Scientist: The target is an S4 domain-containing protein from Aneurinibacillus thermoaerophilus: MNILAVLTQTGMCPTHGEARRMVFQGAVKVDKELTNNPDLRLQDGIYEVSVGIKKNCILKICGGQLASFFPRKAGR

The starting antibody Fv, numbered sequentially along each chain, is: VH: EVQLQQSGAELVKPGSSVKISCKTSGDTSTDYSINWVKQSHGKSLEWIGNIWTSDGDTRYNQKFKGKATLTVDKSSSTAYIQLNSLTSEDSAVYYCARVLVDPDKSDLIPKEYWGQGTTLTVSS VL: DIVMTQSPASLSASVGDTVTITCRASEFIAGNVTWYQQKQGGSPQLLVYAANKLADAVPSRFSGSGSGTQFSLKINRLQPEDFGTYYCQHDNWSGSAFGGGTKLEIK

Backbone model:
């Protein structure tokens, strides 16, 4: 599943364009590792995803689709 | 086991404020989220917002900004909702709820704990 | 804002019946839809999560289904303890939205 779709479907970014800007600005992390690749695809699995310092979630991807989403306070 | 105990029913006058408490027991965790939900009599549930107990950061439903203020006292494991400028439209049952998700589980299985509810009556 | 439109608003049924409650999202959403049961005088209780996963200790006569904009809760072989009010919910970072509820009453 593409990272921009993840960010928009979770509501962590309001638009695809905002999601793309946040990725390019280095504001997006997956499992605490920064990504600046807007073409990143997440395989099926469980991920911690963050946008900036305030927005964090834990989510599951199943069958290439977002299956579950739980908002969390960003880690330390 | 985790239990959420809310403060008792409130009868208040229009224009006043009220503070409802939600105390968590049966858990040593200090980093979780408390959600607040409004249920008007015979009507649907409305999400008010949540607060993270670790640092007191909040999310609010836009409808409740300026009406509700969420706080936490970490030392007593107690979360609070303050409702201001009360009107009869604020008369409802108010619930606190805590969701636990174990990220190590393959399905992200949630466990939810709800307080017993607090009835607020605003009489004119 | 996502609006969850739940139907029917009320439903009368007999013990042993099969009933279906529906919830429609105002736009395409992911599969993170939750169903709650609320008995009279009680707090909401988690019934289904992730659209189709049963919560712990929930009987297998309950099933959830759906994706995109259409979601359903089905109760097979209705039991006396199943009467109450049912709510769907969708949650995302922007907030949480509940359906209007379905009151399930004994016929």
């Amino acid at each position: 599943m593409n990272i921009l779709a993840v960010l928009t479907q979770t509501g962590m970014c309001p638009t695809h364009g905002e999601a793309r800007r946040m990725v390019f600005q280095g504001a997006v992390k997956v499992d605490k590792e920064l990504t600046n690749n807007p073409d990143l695809r997440l395989q099926d699995g469980i991920y911690e995803v963050s946008v900036g310092i305030k927005k964090n979630c834990i989510l599951k991807i199943c069958g290439g689709q977002l299956a579950s989403f739980f908002p969390r306070k960003a880690g330390r | 086991e985790v239990q959420l105990q809310q403060s008792g029913a409130e009868l208040v006058k229009p224009g006043s404020s009220v503070k409802i408490s939600c105390k968590t027991s049966g858990d040593t965790s200090t980093d979780y989220s408390i959600n607040w939900v409004k249920q008007s009599h015979g009507k649907s549930l409305e999400w008010i917002g949540n607060i993270w107990t670790s640092d007191g950061d909040t999310r609010y439903n836009q409808k409740f900004k300026g009406k509700a203020t969420l706080t936490v006292d970490k030392s007593s494991s107690t979360a609070y909702i303050q409702l201001n400028s009360l009107t009869s439209e604020d008369s409802a049952v108010y619930y606190c709820a805590r969701v636990l998700v174990d990220p190590d589980k393959s399905d992200l299985i949630p466990k939810e704990y709800w307080g017993q509810g607090t009835t607020l009556t605003v009489s004119s | 804002d996502i609006v969850m439109t739940q139907s029917p608003a009320s439903l009368s049924a007999s013990v042993g019946d099969t009933v279906t409650i529906t919830c429609r999202a105002s736009e395409f959403i992911a599969g993170n839809v939750t169903w709650y049961q609320q008995k009279q005088g009680g707090s909401p209780q988690l019934l289904v999560y992730a659209a189709n996963k049963l919560a712990d200790a929930v009987p297998s006569r309950f099933s959830g289904s759906g994706s995109g904009t259409q979601f359903s809760l089905k109760i097979n072989r209705l039991q006396p303890e199943d009467f109450g009010t049912y709510y769907c919910q969708h949650d995302n970072w922007s907030g949480s939205a509940f359906g209007g509820g379905t009151k399930l009453e004994i016929k």

Colleague: All structures and binding outcomes here are computed estimates, and none has been measured.

Scientist: Take heavy K to R at position 105 and light W to F at position 93. K105 grazes target I46. W93 hydrogen-bonds backbone to backbone with target T10 and packs against G11, M12, K54, K55, F69 and P71. Should this mutant keep, gain or lose binding?

Colleague: It likely loses binding. R105 packs against I46, and F93 retains the backbone bond and most neighbors, trading K54 for C57. The smaller ring may fill the site less well.

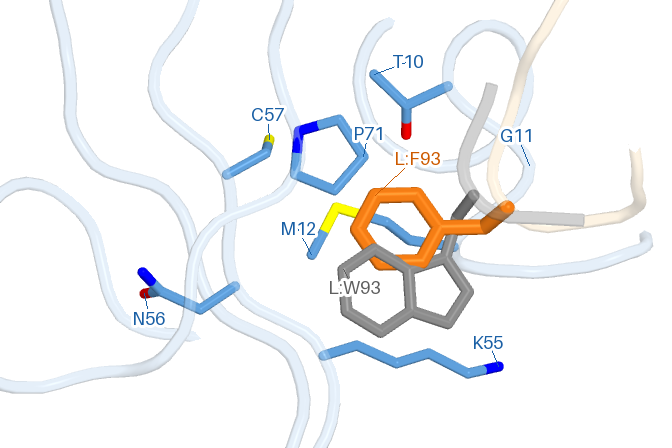
Light W to F at position 93, old side chain gray and new orange, with target residues including T10, M12 and P71 in blue. These views use one predicted model apiece and draw its polar contacts as dashes; the text goes by what most predictions agree on, which may be fewer bonds.

Scientist: Next come heavy D to Y at position 107, light N to L at 32 and light W to E at 93. D107 salt-bridges target K60, while N32 and W93 touch target F69. Is binding predicted to strengthen or weaken?

Colleague: To weaken sharply, with no reliable pose. Breaking a salt bridge and putting charge in a greasy site could both contribute.

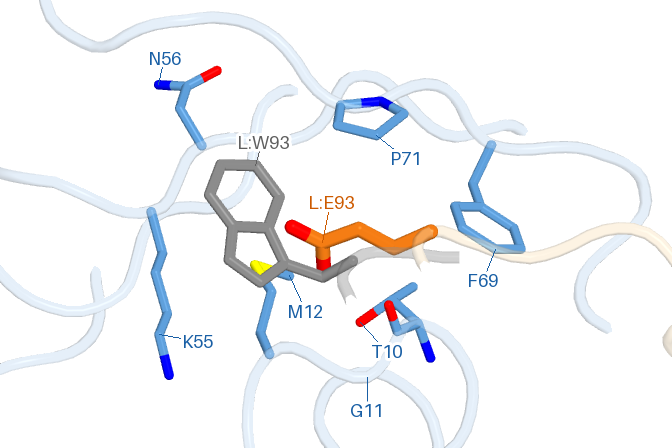
Light W to E at position 93, near target T10, M12 and F69.

Scientist: Heavy S106 brushes target I46 and K60, and light W93 covers target M12. True or false: heavy S to I at position 106 with light W to I at 93 weakens predicted binding.

Colleague: True, greatly, and no convincing complex emerges. Isoleucine is hydrophobic, but perhaps cannot replace a broad, flat ring.

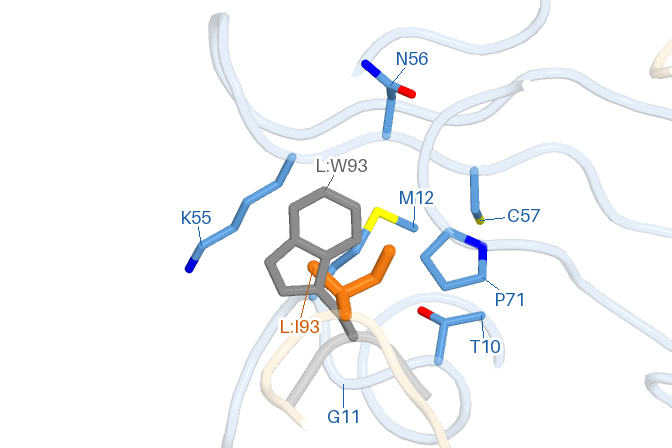
Light W to I at position 93, near target M12, K55 and P71.

Scientist: Heavy P103 skims target I58 and R72, light G31 skims target L66 and A67, and light N92 skims target T10 and F69. Statement: P to I at position 103, G to H at 31 and N to Y at 92 would impair recognition. True?

Colleague: Not true; predicted recognition stays steady, and the starting design remains the current lead. I103 packs against I46 and I58, while H31 and Y92 hydrogen-bond to the target backbone. Losses, including heavy D55's salt bridge to target K73, may offset that.

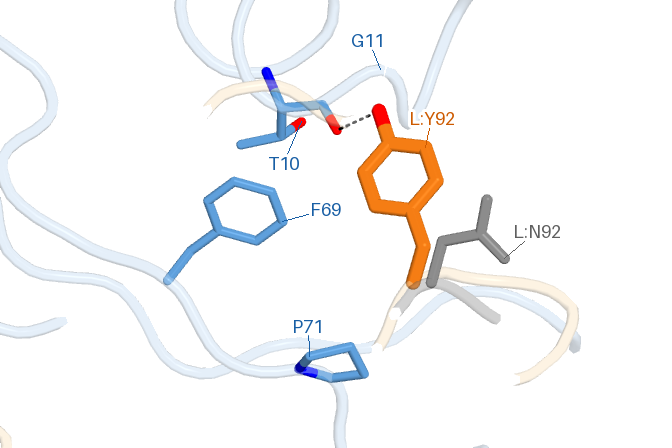
Light N to Y at position 92, near target T10 and F69, with the old binder laid onto the new pose.

Scientist: What should I expect from heavy S to Y at position 54 with light G to I at 31? S54 only grazes target K73, as G31 does target L66 and A67.

Colleague: A likely loss of binding. Y54 reaches target R76 and I31 meets L66, but light W93 loses its backbone bond to target T10, possibly outweighing both.

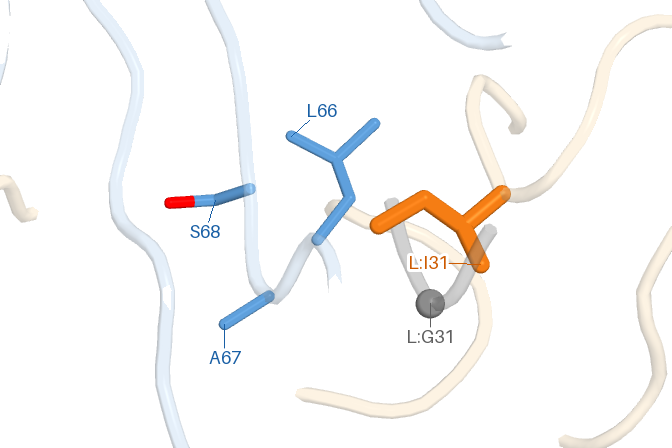
Light G to I at position 31, near target L66, A67 and S68.

Scientist: Does heavy D to E at position 102 with light G to Y at 31 strengthen or weaken binding? D102 has no stable target contact, and G31 skims target L66 and A67.

Colleague: It is predicted to strengthen it, making this the current lead. Y31 packs against target Q65 and A67 and bonds backbone to backbone with L66. E102 stays out of contact, so the added ring is the likelier cause, though neither edit appears alone.

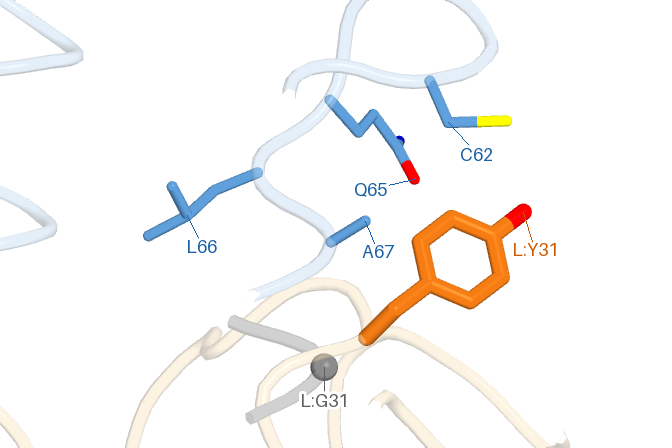
Light G to Y at position 31, near target Q65, L66 and A67.

Scientist: Light A30 rests on target L66, and light W93 spans target M12, K55 and P71. True or false: A to L at position 30 with W to Q at 93 makes a weaker binder.

Colleague: True, far weaker in prediction, without a trustworthy pose. Losing the ring is again a suspect, though leucine might also crowd L66.

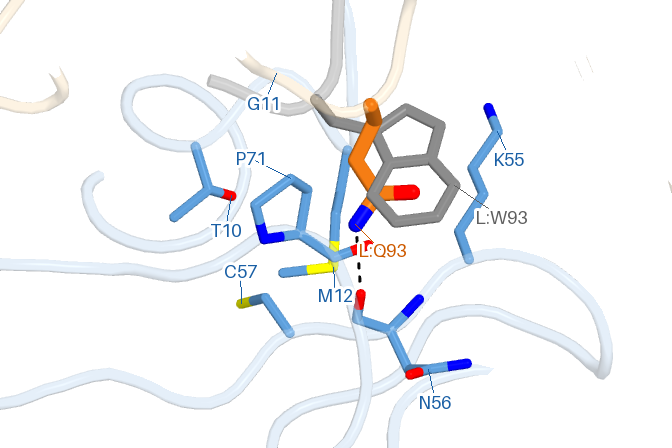
Light W to Q at position 93, near target T10, M12 and K55.

Scientist: Heavy D57 salt-bridges target K73, and light Y31 contacts target Q65, L66 and A67. Statement: D to S at position 57 with Y to R at 31 would impair recognition. True?

Colleague: True, as modelled. S57 merely brushes K73, and R31 keeps only A67. Removing an acid beside that lysine plausibly costs binding.

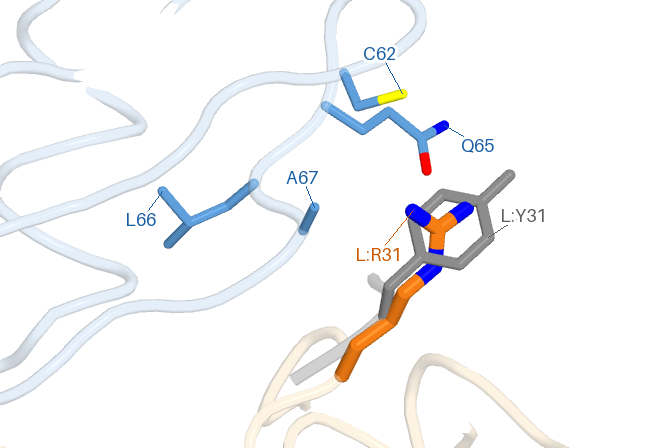
Light Y to R at position 31, near target Q65, L66 and A67.

Scientist: Light F28 packs against target Q65, and light D91 grazes target F69 and P71. Does F to H at position 28 with D to R at 91 keep, gain or lose binding?

Colleague: It is expected to lose binding. H28 leaves Q65, and R91 only skims target F69 and F70. Added positive charge may also suit this basic surface poorly.

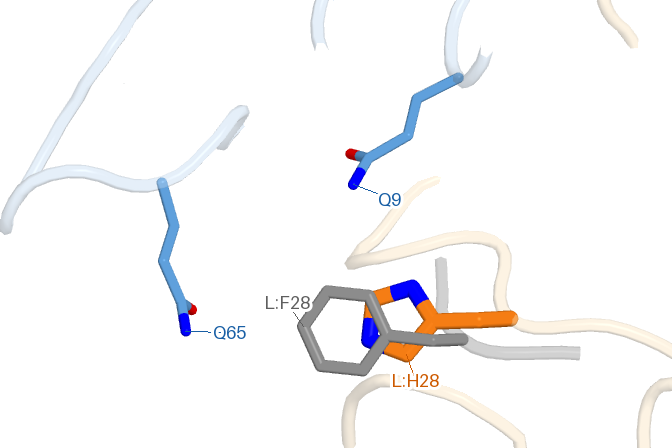
Light F to H at position 28, near target Q9 and Q65.

Scientist: Consider heavy S to V at position 106 and heavy L to M at 108. S106 brushes target I46 and K60; L108 nestles against I46, I58, L59, K60 and F70. Stronger or weaker?

Colleague: Predicted binding is much weaker. V106 grazes I46, M108 keeps only I58, and heavy D107's salt bridge to K60 disappears. Branched leucine seems to fit this hydrophobic patch better than flexible methionine.

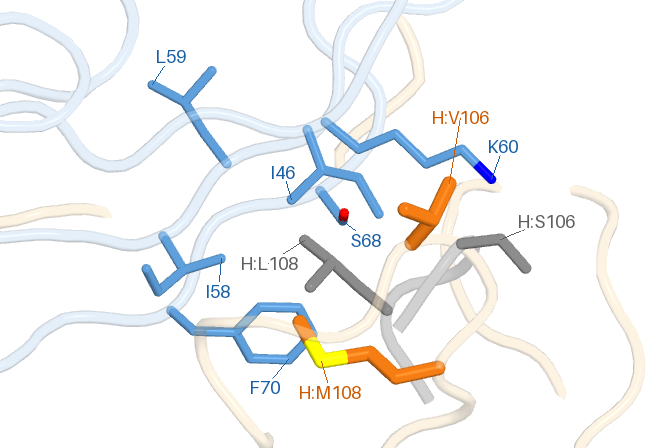
Heavy L to M at position 108 and S to V at 106, near target I46, I58, K60 and F70.

Scientist: Heavy L100 makes no lasting contact, while heavy L108 occupies that patch. True or false: L to D at position 100 with L to K at 108 weakens binding.

Colleague: True, severely, with no dependable pose predicted. Lysine would put charge among hydrophobic side chains beside target K60, and D100 might disturb its own loop.

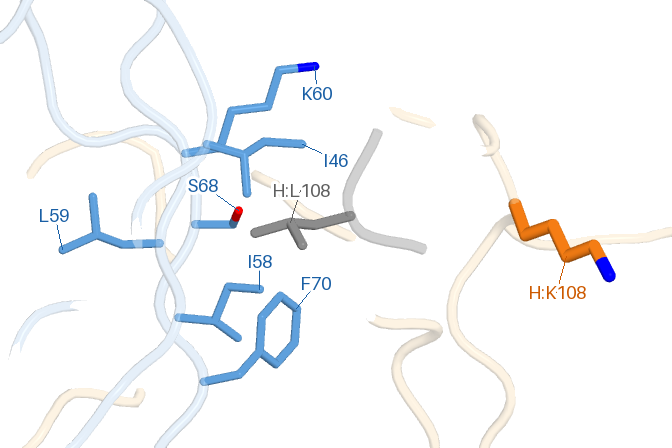
Heavy L to K at position 108, near target I58, K60 and F70, with the mutant laid onto the earlier pose.

Scientist: Light F28 touches target Q65, and light W93 lies against target M12, K55 and N56, among others. Statement: F to M at position 28 with W to Y at 93 would impair recognition. True?

Colleague: True, in prediction. M28 loses steady contact. Y93 keeps most contacts and hydrogen-bonds to target K54's backbone. Like phenylalanine, it preserves a pose, suggesting that an aromatic ring matters here.

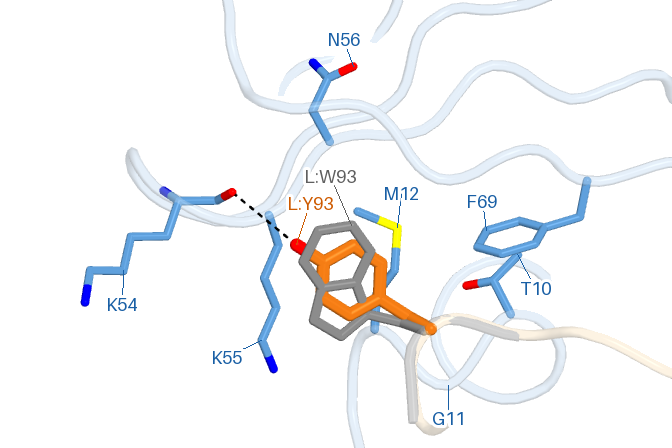
Light W to Y at position 93, near target T10, M12 and K54.

Scientist: Heavy D55 salt-bridges target K73, and heavy P110 touches target F70. What is expected from D to W at position 55 with P to L at 110?

Colleague: A likely gain in binding, and this becomes the current lead. W55 packs against target R76, which heavy D57 now salt-bridges, and L110 keeps F70. Aromatic rings pair well with arginine, which may compensate for the lost K73 bridge, but either edit could be responsible.

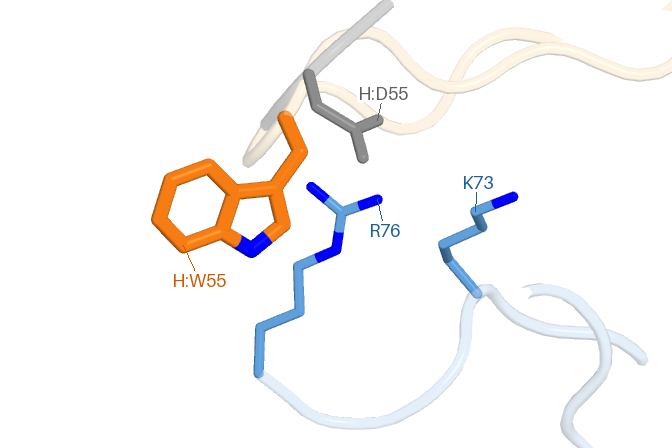
Heavy D to W at position 55, near target K73 and R76.

Scientist: Light Y31 now hydrogen-bonds target Q65 and packs against A67; light A55 has no steady contact. Does Y to N at position 31 with A to G at 55 strengthen or weaken binding?

Colleague: Neither; predicted binding stays about the same, and the current lead stands. N31 only brushes target L66 and A67, and G55 remains out of contact, so the tyrosine looks dispensable in this setting.

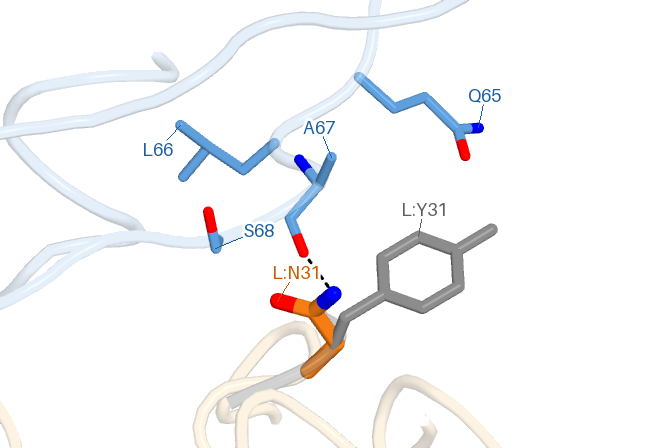
Light Y to N at position 31, near target Q65, L66 and A67.

Scientist: Heavy T53 and S54 lack stable contacts, and light D91 touches target P71. True or false: T to P at position 53, S to D at 54 and D to E at 91 weaken binding.

Colleague: False; predicted binding strengthens, so all three carry forward. D54 salt-bridges target K73, E91 keeps P71, and P53 makes no steady contact. Restoring an acid at K73 is a plausible reason, though not an isolated one.

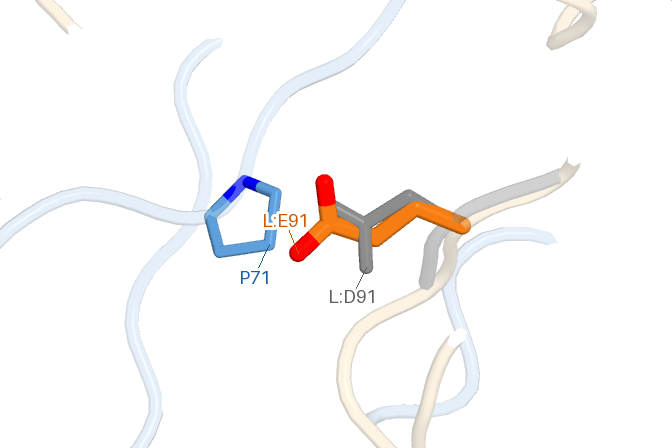
Light D to E at position 91, beside target P71.

Scientist: Which design is best overall?

Colleague: That mutant, predicted to bind far better than the start. It carries heavy P53, D54, W55, E102 and L110, with light Y31 and E91: VH: EVQLQQSGAELVKPGSSVKISCKTSGDTSTDYSINWVKQSHGKSLEWIGNIWPDWGDTRYNQKFKGKATLTVDKSSSTAYIQLNSLTSEDSAVYYCARVLVEPDKSDLILKEYWGQGTTLTVSS VL: DIVMTQSPASLSASVGDTVTITCRASEFIAYNVTWYQQKQGGSPQLLVYAANKLADAVPSRFSGSGSGTQFSLKINRLQPEDFGTYYCQHENWSGSAFGGGTKLEIK

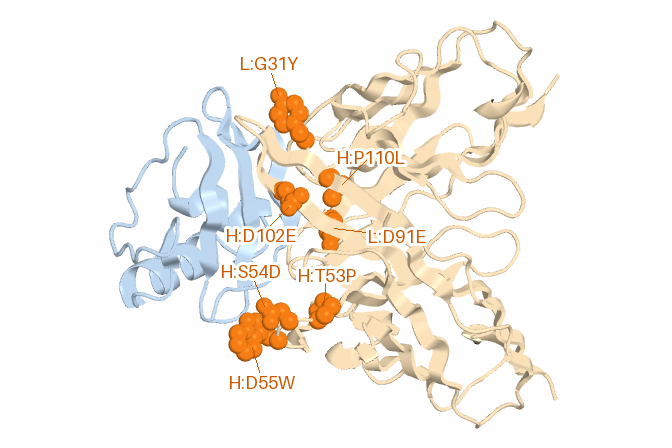
The final complex, target pale blue and binder pale orange, with side chains that differ from the start as orange spheres.

Scientist: So what does this target want?

Colleague: The predictions favor two hydrophobic anchors: tryptophan at light 93, against target M12, K55 and P71 with its backbone bonded to T10, and leucine at heavy 108, against target I46, I58, L59 and F70. Around them, they favor acids at heavy 54, 57 and 107 for target K73, R76 and K60 respectively, and tryptophan at heavy 55 against R76. Light 31 is more forgiving. Avoid replacing either anchor, especially with a charged residue, or removing an acid without another contact to compensate. Since every mutant combines edits, these single-position preferences remain inferences.